# Side-chain recognition between a minibinder and a Uma2 family endonuclease

The target is a Uma2 family endonuclease from Clostridiaceae, or possibly one domain of it.

Target sequence: MEVKNLKPKVSLQEFNEFEKESDKPLEYINGYVYAKSFSSMAHNQIVTKINGEIQRQLRGKPCKVFSEQIEVILGENRVKPDVFIVCKQNDKFERIGQSFLTIPTIIFEVVSPSNASLDTVVKMDLYAKFGIREYNLVYQDGVIHKYILNEYGNYYFDKDYRKGEKYISSSMIGLTLDTEFIFEDLEF

Starting minibinder, 63 residues: PSEEALAEMRRQVLELVNSGKLKSLVFGGDEAVVYAYDGDDIITYHFYFENGILRVRKERRPA

Folding the sequences together gives this model.
């Protein structure tokens, strides 16, 4: 981005120093620091169920699923997606310490109603720029919106999946999610 | 704003982040917005500089 920011941005070094003192996971996107919303019990259960469903289906495959606190490096950006799937390239994962350099194939973000613009605007734009094939917005009222990266580097809305429908990944053949299971029993 | 003033803003922002009440944060160098829970309310803390002086504006709304 060549447009000069008239205000100082947070440098990556400043972000790393700030993160060391934070009790909360932080993300660094385009010079701004974001804290992840507190996970409600419902949010956590959705993340846990999605992660578990994917984990079972990845057994013996060269891909892994992670949730919430694992960092992905996207250029100078640092994100911690709610759920992401990363696959080996040239028989390895590329990483720096506990952070992935390997670009995830699929990301799921569980949207908080009070902070939806981070997931639907900021992260959608970022993930498209770095070539993440499939981006899923998971709404706590029981729907998944699936976005697929087109040949021009933009996401298009492919399909929604409502509670009771079978989610089918476009990027990983055979990967499915039982949305009835994911969205059931979320009262606490 | 001086390096000392920026460090003070970061210290105050971190205190809110680590308060146990953090809802969300957006921090962009010399400006920050912190949303924090206070019972059934959300307090928005807007940190900014005016003539080199750190200012904090607070707004309260129901959660």
């Amino acid at each position: 981005m060549e447009v000069k920011n008239l205000k100082p941005k947070v440098s990556l070094q400043e972000f790393n120093e700030f993160e060391k003192e934070s009790d909360k996971p932080l993300e660094y996107i385009n010079g701004y620091v974001y804290a992840k919303s507190f996970s409600s019990m419902a949010h956590n259960q959705i993340v846990t169920k999605i992660n578990g469903e994917i984990q079972r289906q990845l057994r013996g495959k060269p891909c892994k699923v992670f949730s919430e606190q694992i960092e992905v490096i996207l250029g100078e950006n640092r994100v911690k997606p709610d759920v992401f799937i990363v696959c080996k390239q040239n028989d390895k994962f590329e990483r720096i310490g506990q952070s992935f350099l390997t670009i995830p194939t699929i990301i799921f973000e569980v949207v908080s109603p009070s902070n939806a613009s981070l997931d639907t605007v900021v992260k959608m734009d970022l993930y498209a720029k770095f070539g993440i094939r499939e981006y899923n917005l998971v709404y706590q009222d029981g729907v998944i919106h699936k976005y697929i990266l087109n040949e021009y580097g933009n996401y298009y809305f492919d399909k929604d999946y409502r509670k009771g429908e079978k989610y089918i990944s476009s990027s990983m053949i055979g990967l499915t999610l039982d949305t009835e299971f994911i969205f059931e029993d979320l009262e606490f | 704003p001086s390096e000392e003033a920026l460090a003070e803003m970061r210290r105050q922002v971190l205190e809110l982040v680590n308060s146990g009440k953090l809802k969300s944060l957006v921090f962009g160098g010399d400006e920050a917005v912190v949303y924090a829970y206070d019972g059934d309310d959300i307090i928005t803390y807007h940190f900014y500089f005016e003539n080199g002086i750190l200012r904090v504006r607070k707004e309260r709304r129901p959660a």

The target's site combines a helical face bearing E14, F18 and E21, a loop from S22 to K24, and a strand from Y32 to K36. The binder's first helix lies against the helical face and loop, while its first strand pairs with the target's strand.

All structures and effects described here come from computation rather than experiment. Each step compares a mutation in the binder with the template, the best design so far.

## 1. N18Y

N18Y is predicted to be strongly deleterious. Binder N18, in the first helix, hydrogen-bonds to the backbone of target E21 and D23, whereas the variant cannot be placed reliably. Tyrosine is probably too large to reproduce the small amide's bonds.

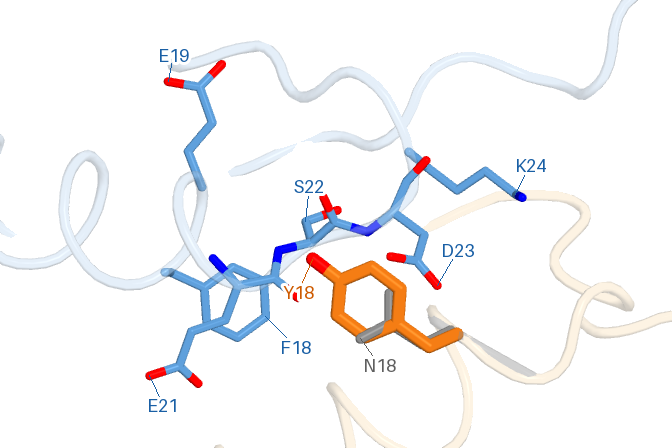
N18Y overlaid on the template's pose, with the old side chain gray, the new one orange, and target residues, including E21 and D23, blue. Only one of the repeated predictions is pictured each time, with dashes for its possible hydrogen bonds; the text counts only contacts that most of the models share.

## 2. L25P

With L25P, computed binding goes down sharply. Binder L25 rests against target A35 and pairs with its backbone. No dependable pose emerges for the variant, plausibly because proline lacks an amide hydrogen and distorts strand pairing.

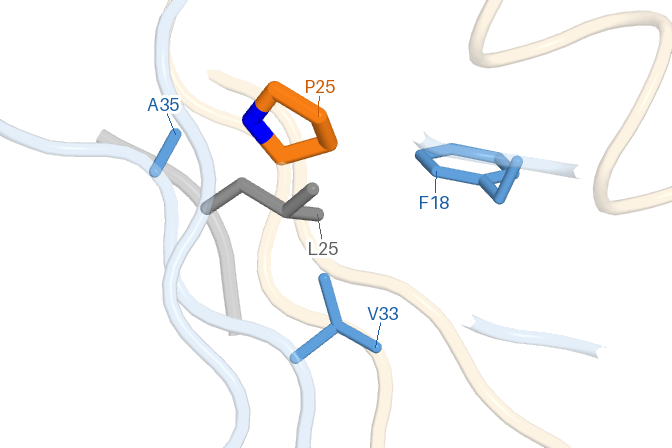
L25P superimposed on the template's pose, beside target F18, V33 and A35.

## 3. L22K

L22K is computed to be highly unfavorable. Binder L22, in the loop before the first strand, lies against target K24. The variant's placement is uncertain, but exchanging a nonpolar contact for a positive charge beside another lysine may be costly.

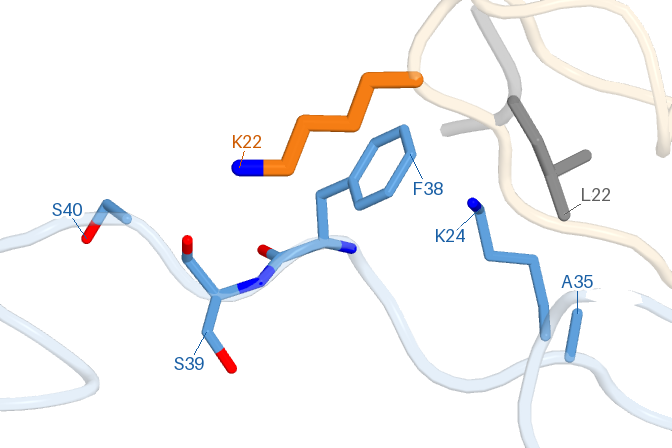
L22K overlaid on the template's pose, near target K24, A35 and F38.

## 4. L22I

L22I is predicted to be severely deleterious. No reliable model shows whether isoleucine keeps leucine's contact with target K24. Since the two are isomers, the result suggests that shape or backbone preference matters here as well as hydrophobicity.

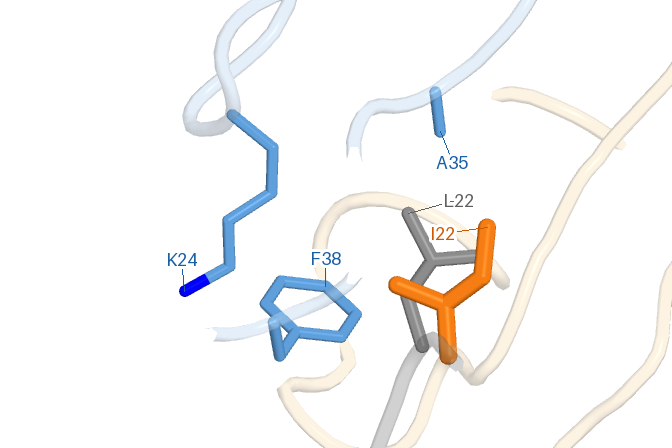
L22I with target K24, A35 and F38.

## 5. D30W

D30W is predicted to be neutral and is not carried forward. Binder D30 touches target P8, and tryptophan reaches K7 as well. Extra contact between these loops apparently adds little.

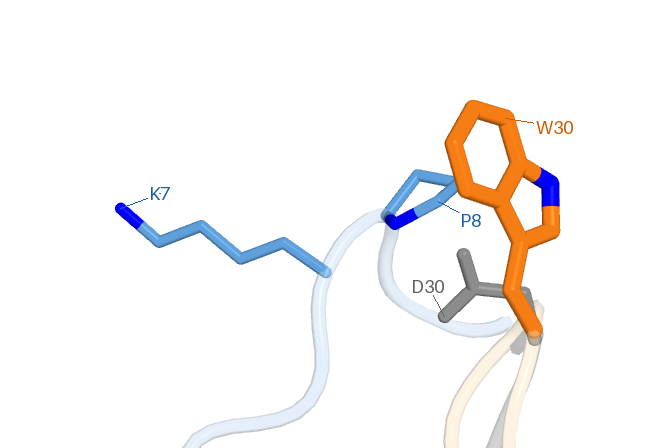
D30W beside target K7 and P8.

## 6. K23F

Computed binding goes down with K23F. Binder K23, in the first strand, hydrogen-bonds to target S114, while phenylalanine lies against P113 and S114. Binder L22 also loses target K24, and binder L25 its backbone bond to A35. The new packing seems insufficient to repay these losses.

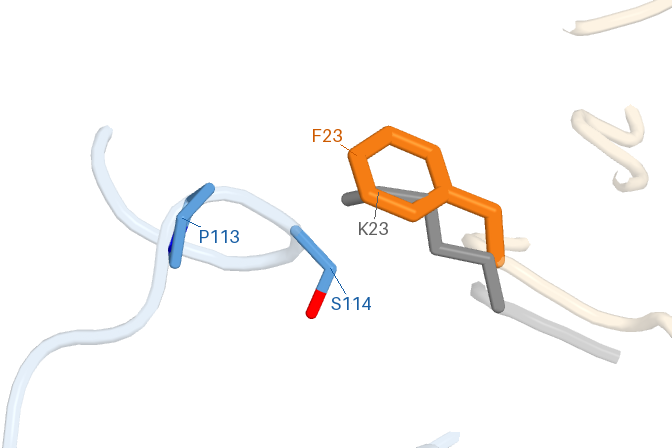
K23F beside target P113 and S114.

## 7. L25M

L25M is computed to be highly favorable and enters the template. Methionine keeps leucine's packing and backbone bond with target A35 and also reaches target F18. Its flexible, unbranched chain probably fills the space between the target's strand and helix more fully.

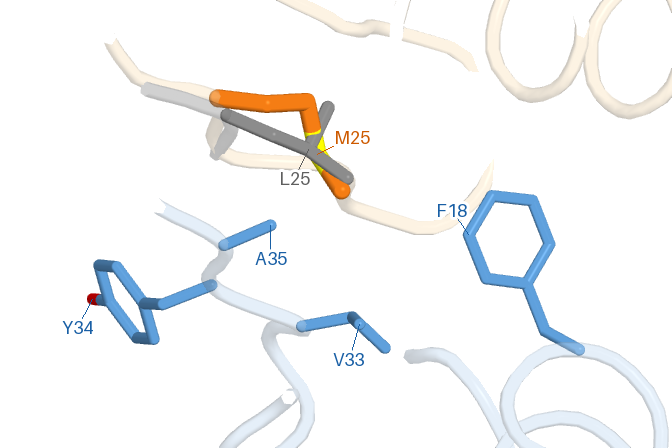
L25M with target F18, V33, Y34 and A35.

## 8. R10I

R10I sends computed binding steeply down. Binder R10, in the first helix, forms a salt bridge with target E14 in the starting design, though it only grazes E14 and F18 in this template. Isoleucine contacts F18. Losing a positive charge near E14 may matter, but such faint contacts do not explain the size of the drop.

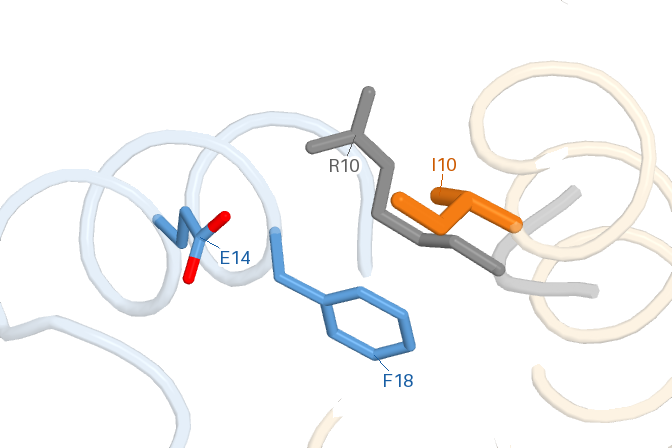
R10I near target E14 and F18.

## 9. N18Y

On the template carrying M25, N18Y is again predicted to be strongly deleterious. Asparagine still bonds to the backbone of target E21 and D23, and tyrosine again yields no trustworthy pose. Better packing elsewhere does not appear to compensate.

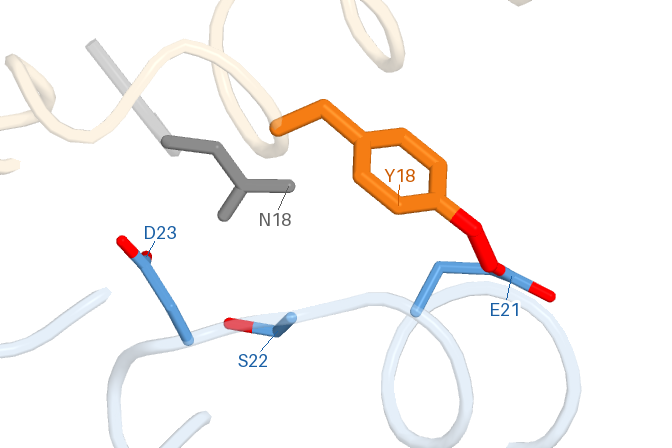
N18Y with target E21, S22 and D23.

## 10. M25F

M25F is computed to be very unfavorable. Phenylalanine retains methionine's contacts with target F18 and A35 and adds target L26, V33 and Y34, but binder L22 parts from target K24. The rigid ring may crowd a space that suits methionine, despite touching more of the target.

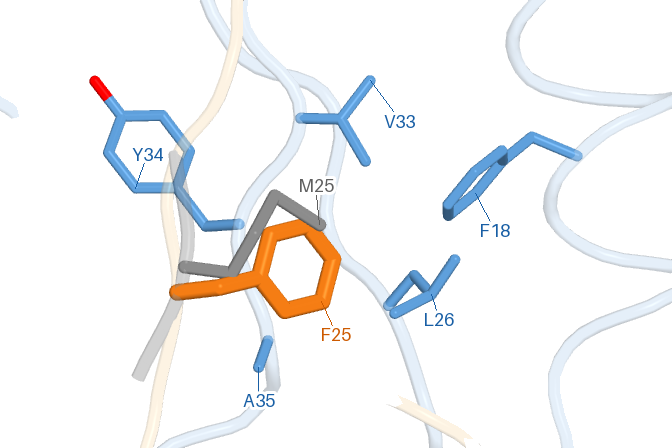
M25F among target F18, L26, V33, Y34 and A35.

## 11. V17K

Computed binding falls sharply with V17K. Binder V17, in the first helix, sits against target K24, and the variant has no well-defined placement. Valine probably suits the hydrocarbon stem of K24, whereas lysine brings extra length and a like charge.

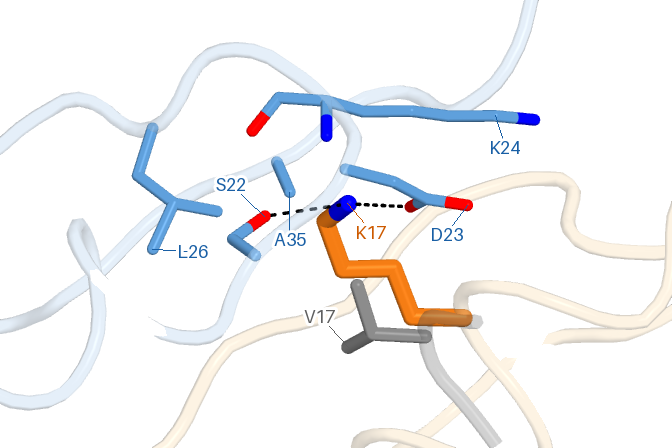
V17K near target S22, D23, K24, L26 and A35.

## 12. N18D

N18D is predicted to be highly deleterious. Aspartate keeps the bond to the backbone of target D23 but loses that to E21, and brings negative charge close to D23. Binder F27 also loses its packing with target V33, and binder G29 its backbone bond with P8. Since size hardly changes, repulsion and the missing hydrogen-bond donor are likely causes.

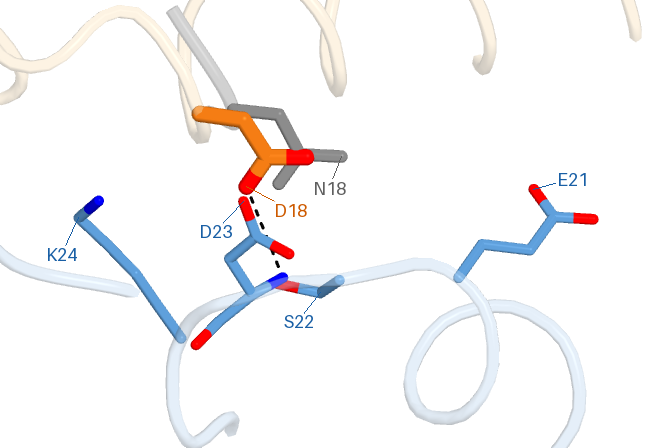
N18D beside target E21, S22, D23 and K24.

## 13. L22D

L22D is computed to be unfavorable. In this template leucine contacts target K24, A35 and K36, while aspartate only brushes K24 and S37. The binder shifts and gains backbone bonds with target K24 and F38, but its L14, V17 and M25 lose packing against target S22, K24 and F18, respectively. Leucine's nonpolar shape may help seat the whole interface.

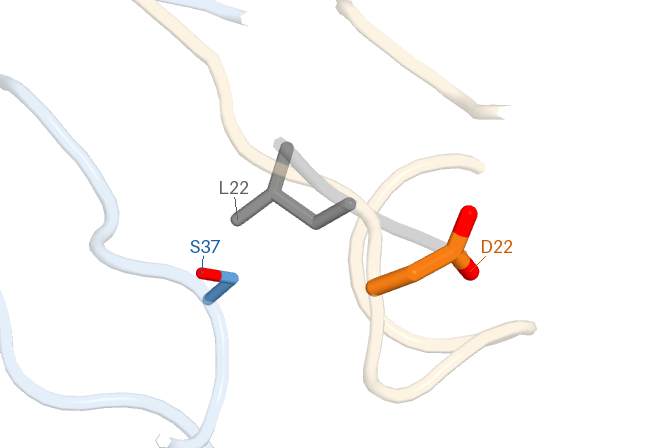
L22D near target S37, with the old binder overlaid on the new pose.

## 14. L14E

With L14E, computed binding goes far down. Binder L14, in the first helix, lies against target F18, E21 and S22. The variant cannot be positioned with confidence, but glutamate would probably cover the aromatic ring poorly and repel E21.

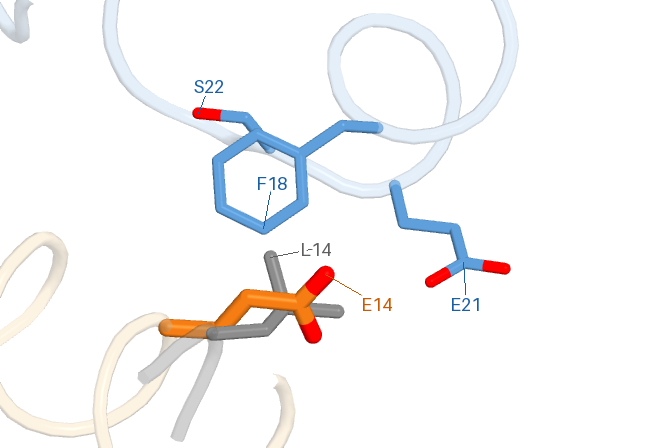
L14E with target F18, E21 and S22.

## 15. V13L

V13L is predicted to be beneficial and joins L25M in the template. Both side chains reach target F18 from the first helix, but leucine may fit more snugly and generally favors helices. A backbone hydrogen bond also appears between binder V17 and target K24, although unfavorable variants gain it too.

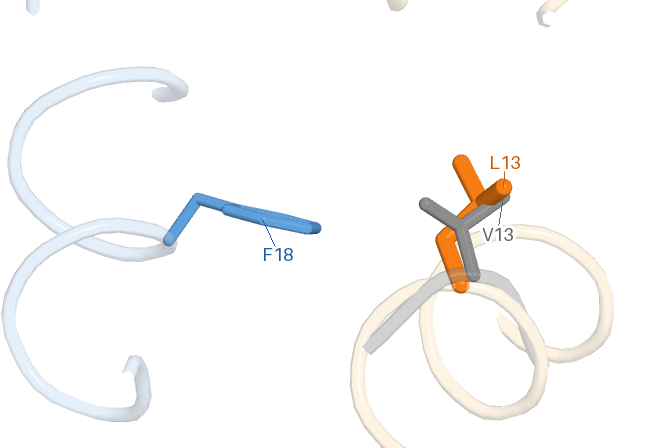
V13L beside target F18.

## 16. M25F

On the template carrying L13, M25F remains strongly unfavorable in the computation. The ring again adds target L26, V33 and Y34 to methionine's contacts. This time binder L22 loses target A35 and K36, and binder V17 its backbone bond to K24. On both templates, the bulkier residue seems to disturb the neighboring binder loop.

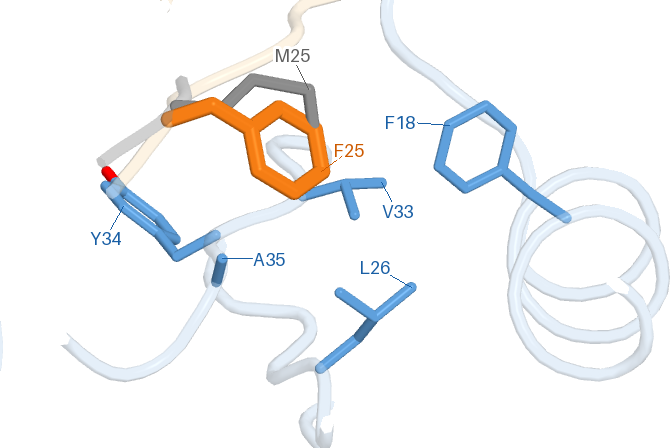
M25F with target F18, L26, V33, Y34 and A35.

## 17. F27W

Computed binding goes up with F27W, which is kept. Like phenylalanine, tryptophan in the first strand contacts target V10, F18 and V33 and pairs with the V33 backbone. Binder D30 no longer touches target P8. The larger ring may cover the same nonpolar patch better, though the contacts alone do not establish this.

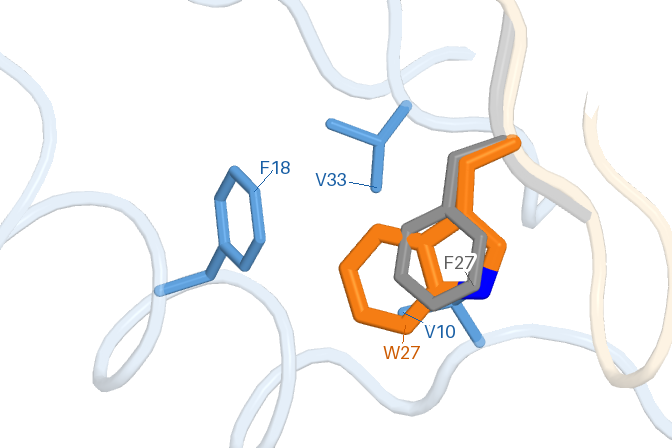
F27W among target V10, F18 and V33.

## What the target wants from a binder

The best design of the series is V13L+L25M+F27W, with a confidently modeled interface and far better predicted binding than the start.

Final sequence: PSEEALAEMRRQLLELVNSGKLKSMVWGGDEAVVYAYDGDDIITYHFYFENGILRVRKERRPA

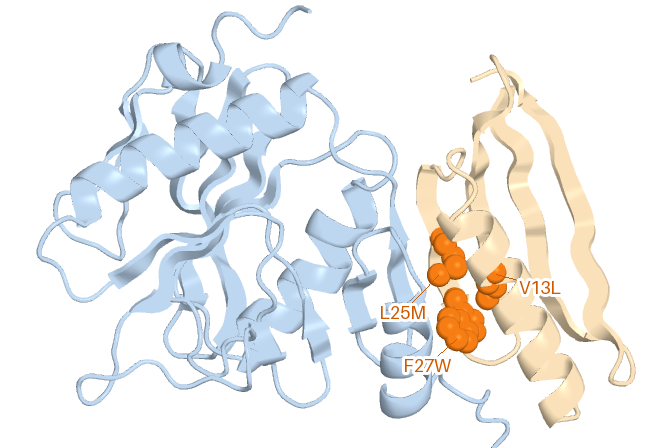
The final complex, with the target pale blue, the binder pale orange, and the side chains changed by V13L+L25M+F27W as orange spheres.

The predictions favor a nonpolar cluster around target F18, built from binder L13, L14 and V17 on the helix and M25 and W27 on a strand paired with target A35 and V33. Size preferences are local: binder position 13 favors leucine over valine and position 27 tryptophan over phenylalanine, while position 25 favors flexible methionine over leucine, phenylalanine or proline.

Around this cluster, they favor binder N18 for bonding to the target's loop backbone, L22 against target K24, A35 and K36, R10 near target E14, and K23 near target S114. They argue against the charged residues tried at binder positions 14, 17, 18 and 22, against tyrosine at 18, and against nonpolar replacements at 10 and 23. Even exchanges as conservative as L22I and N18D carry large predicted costs.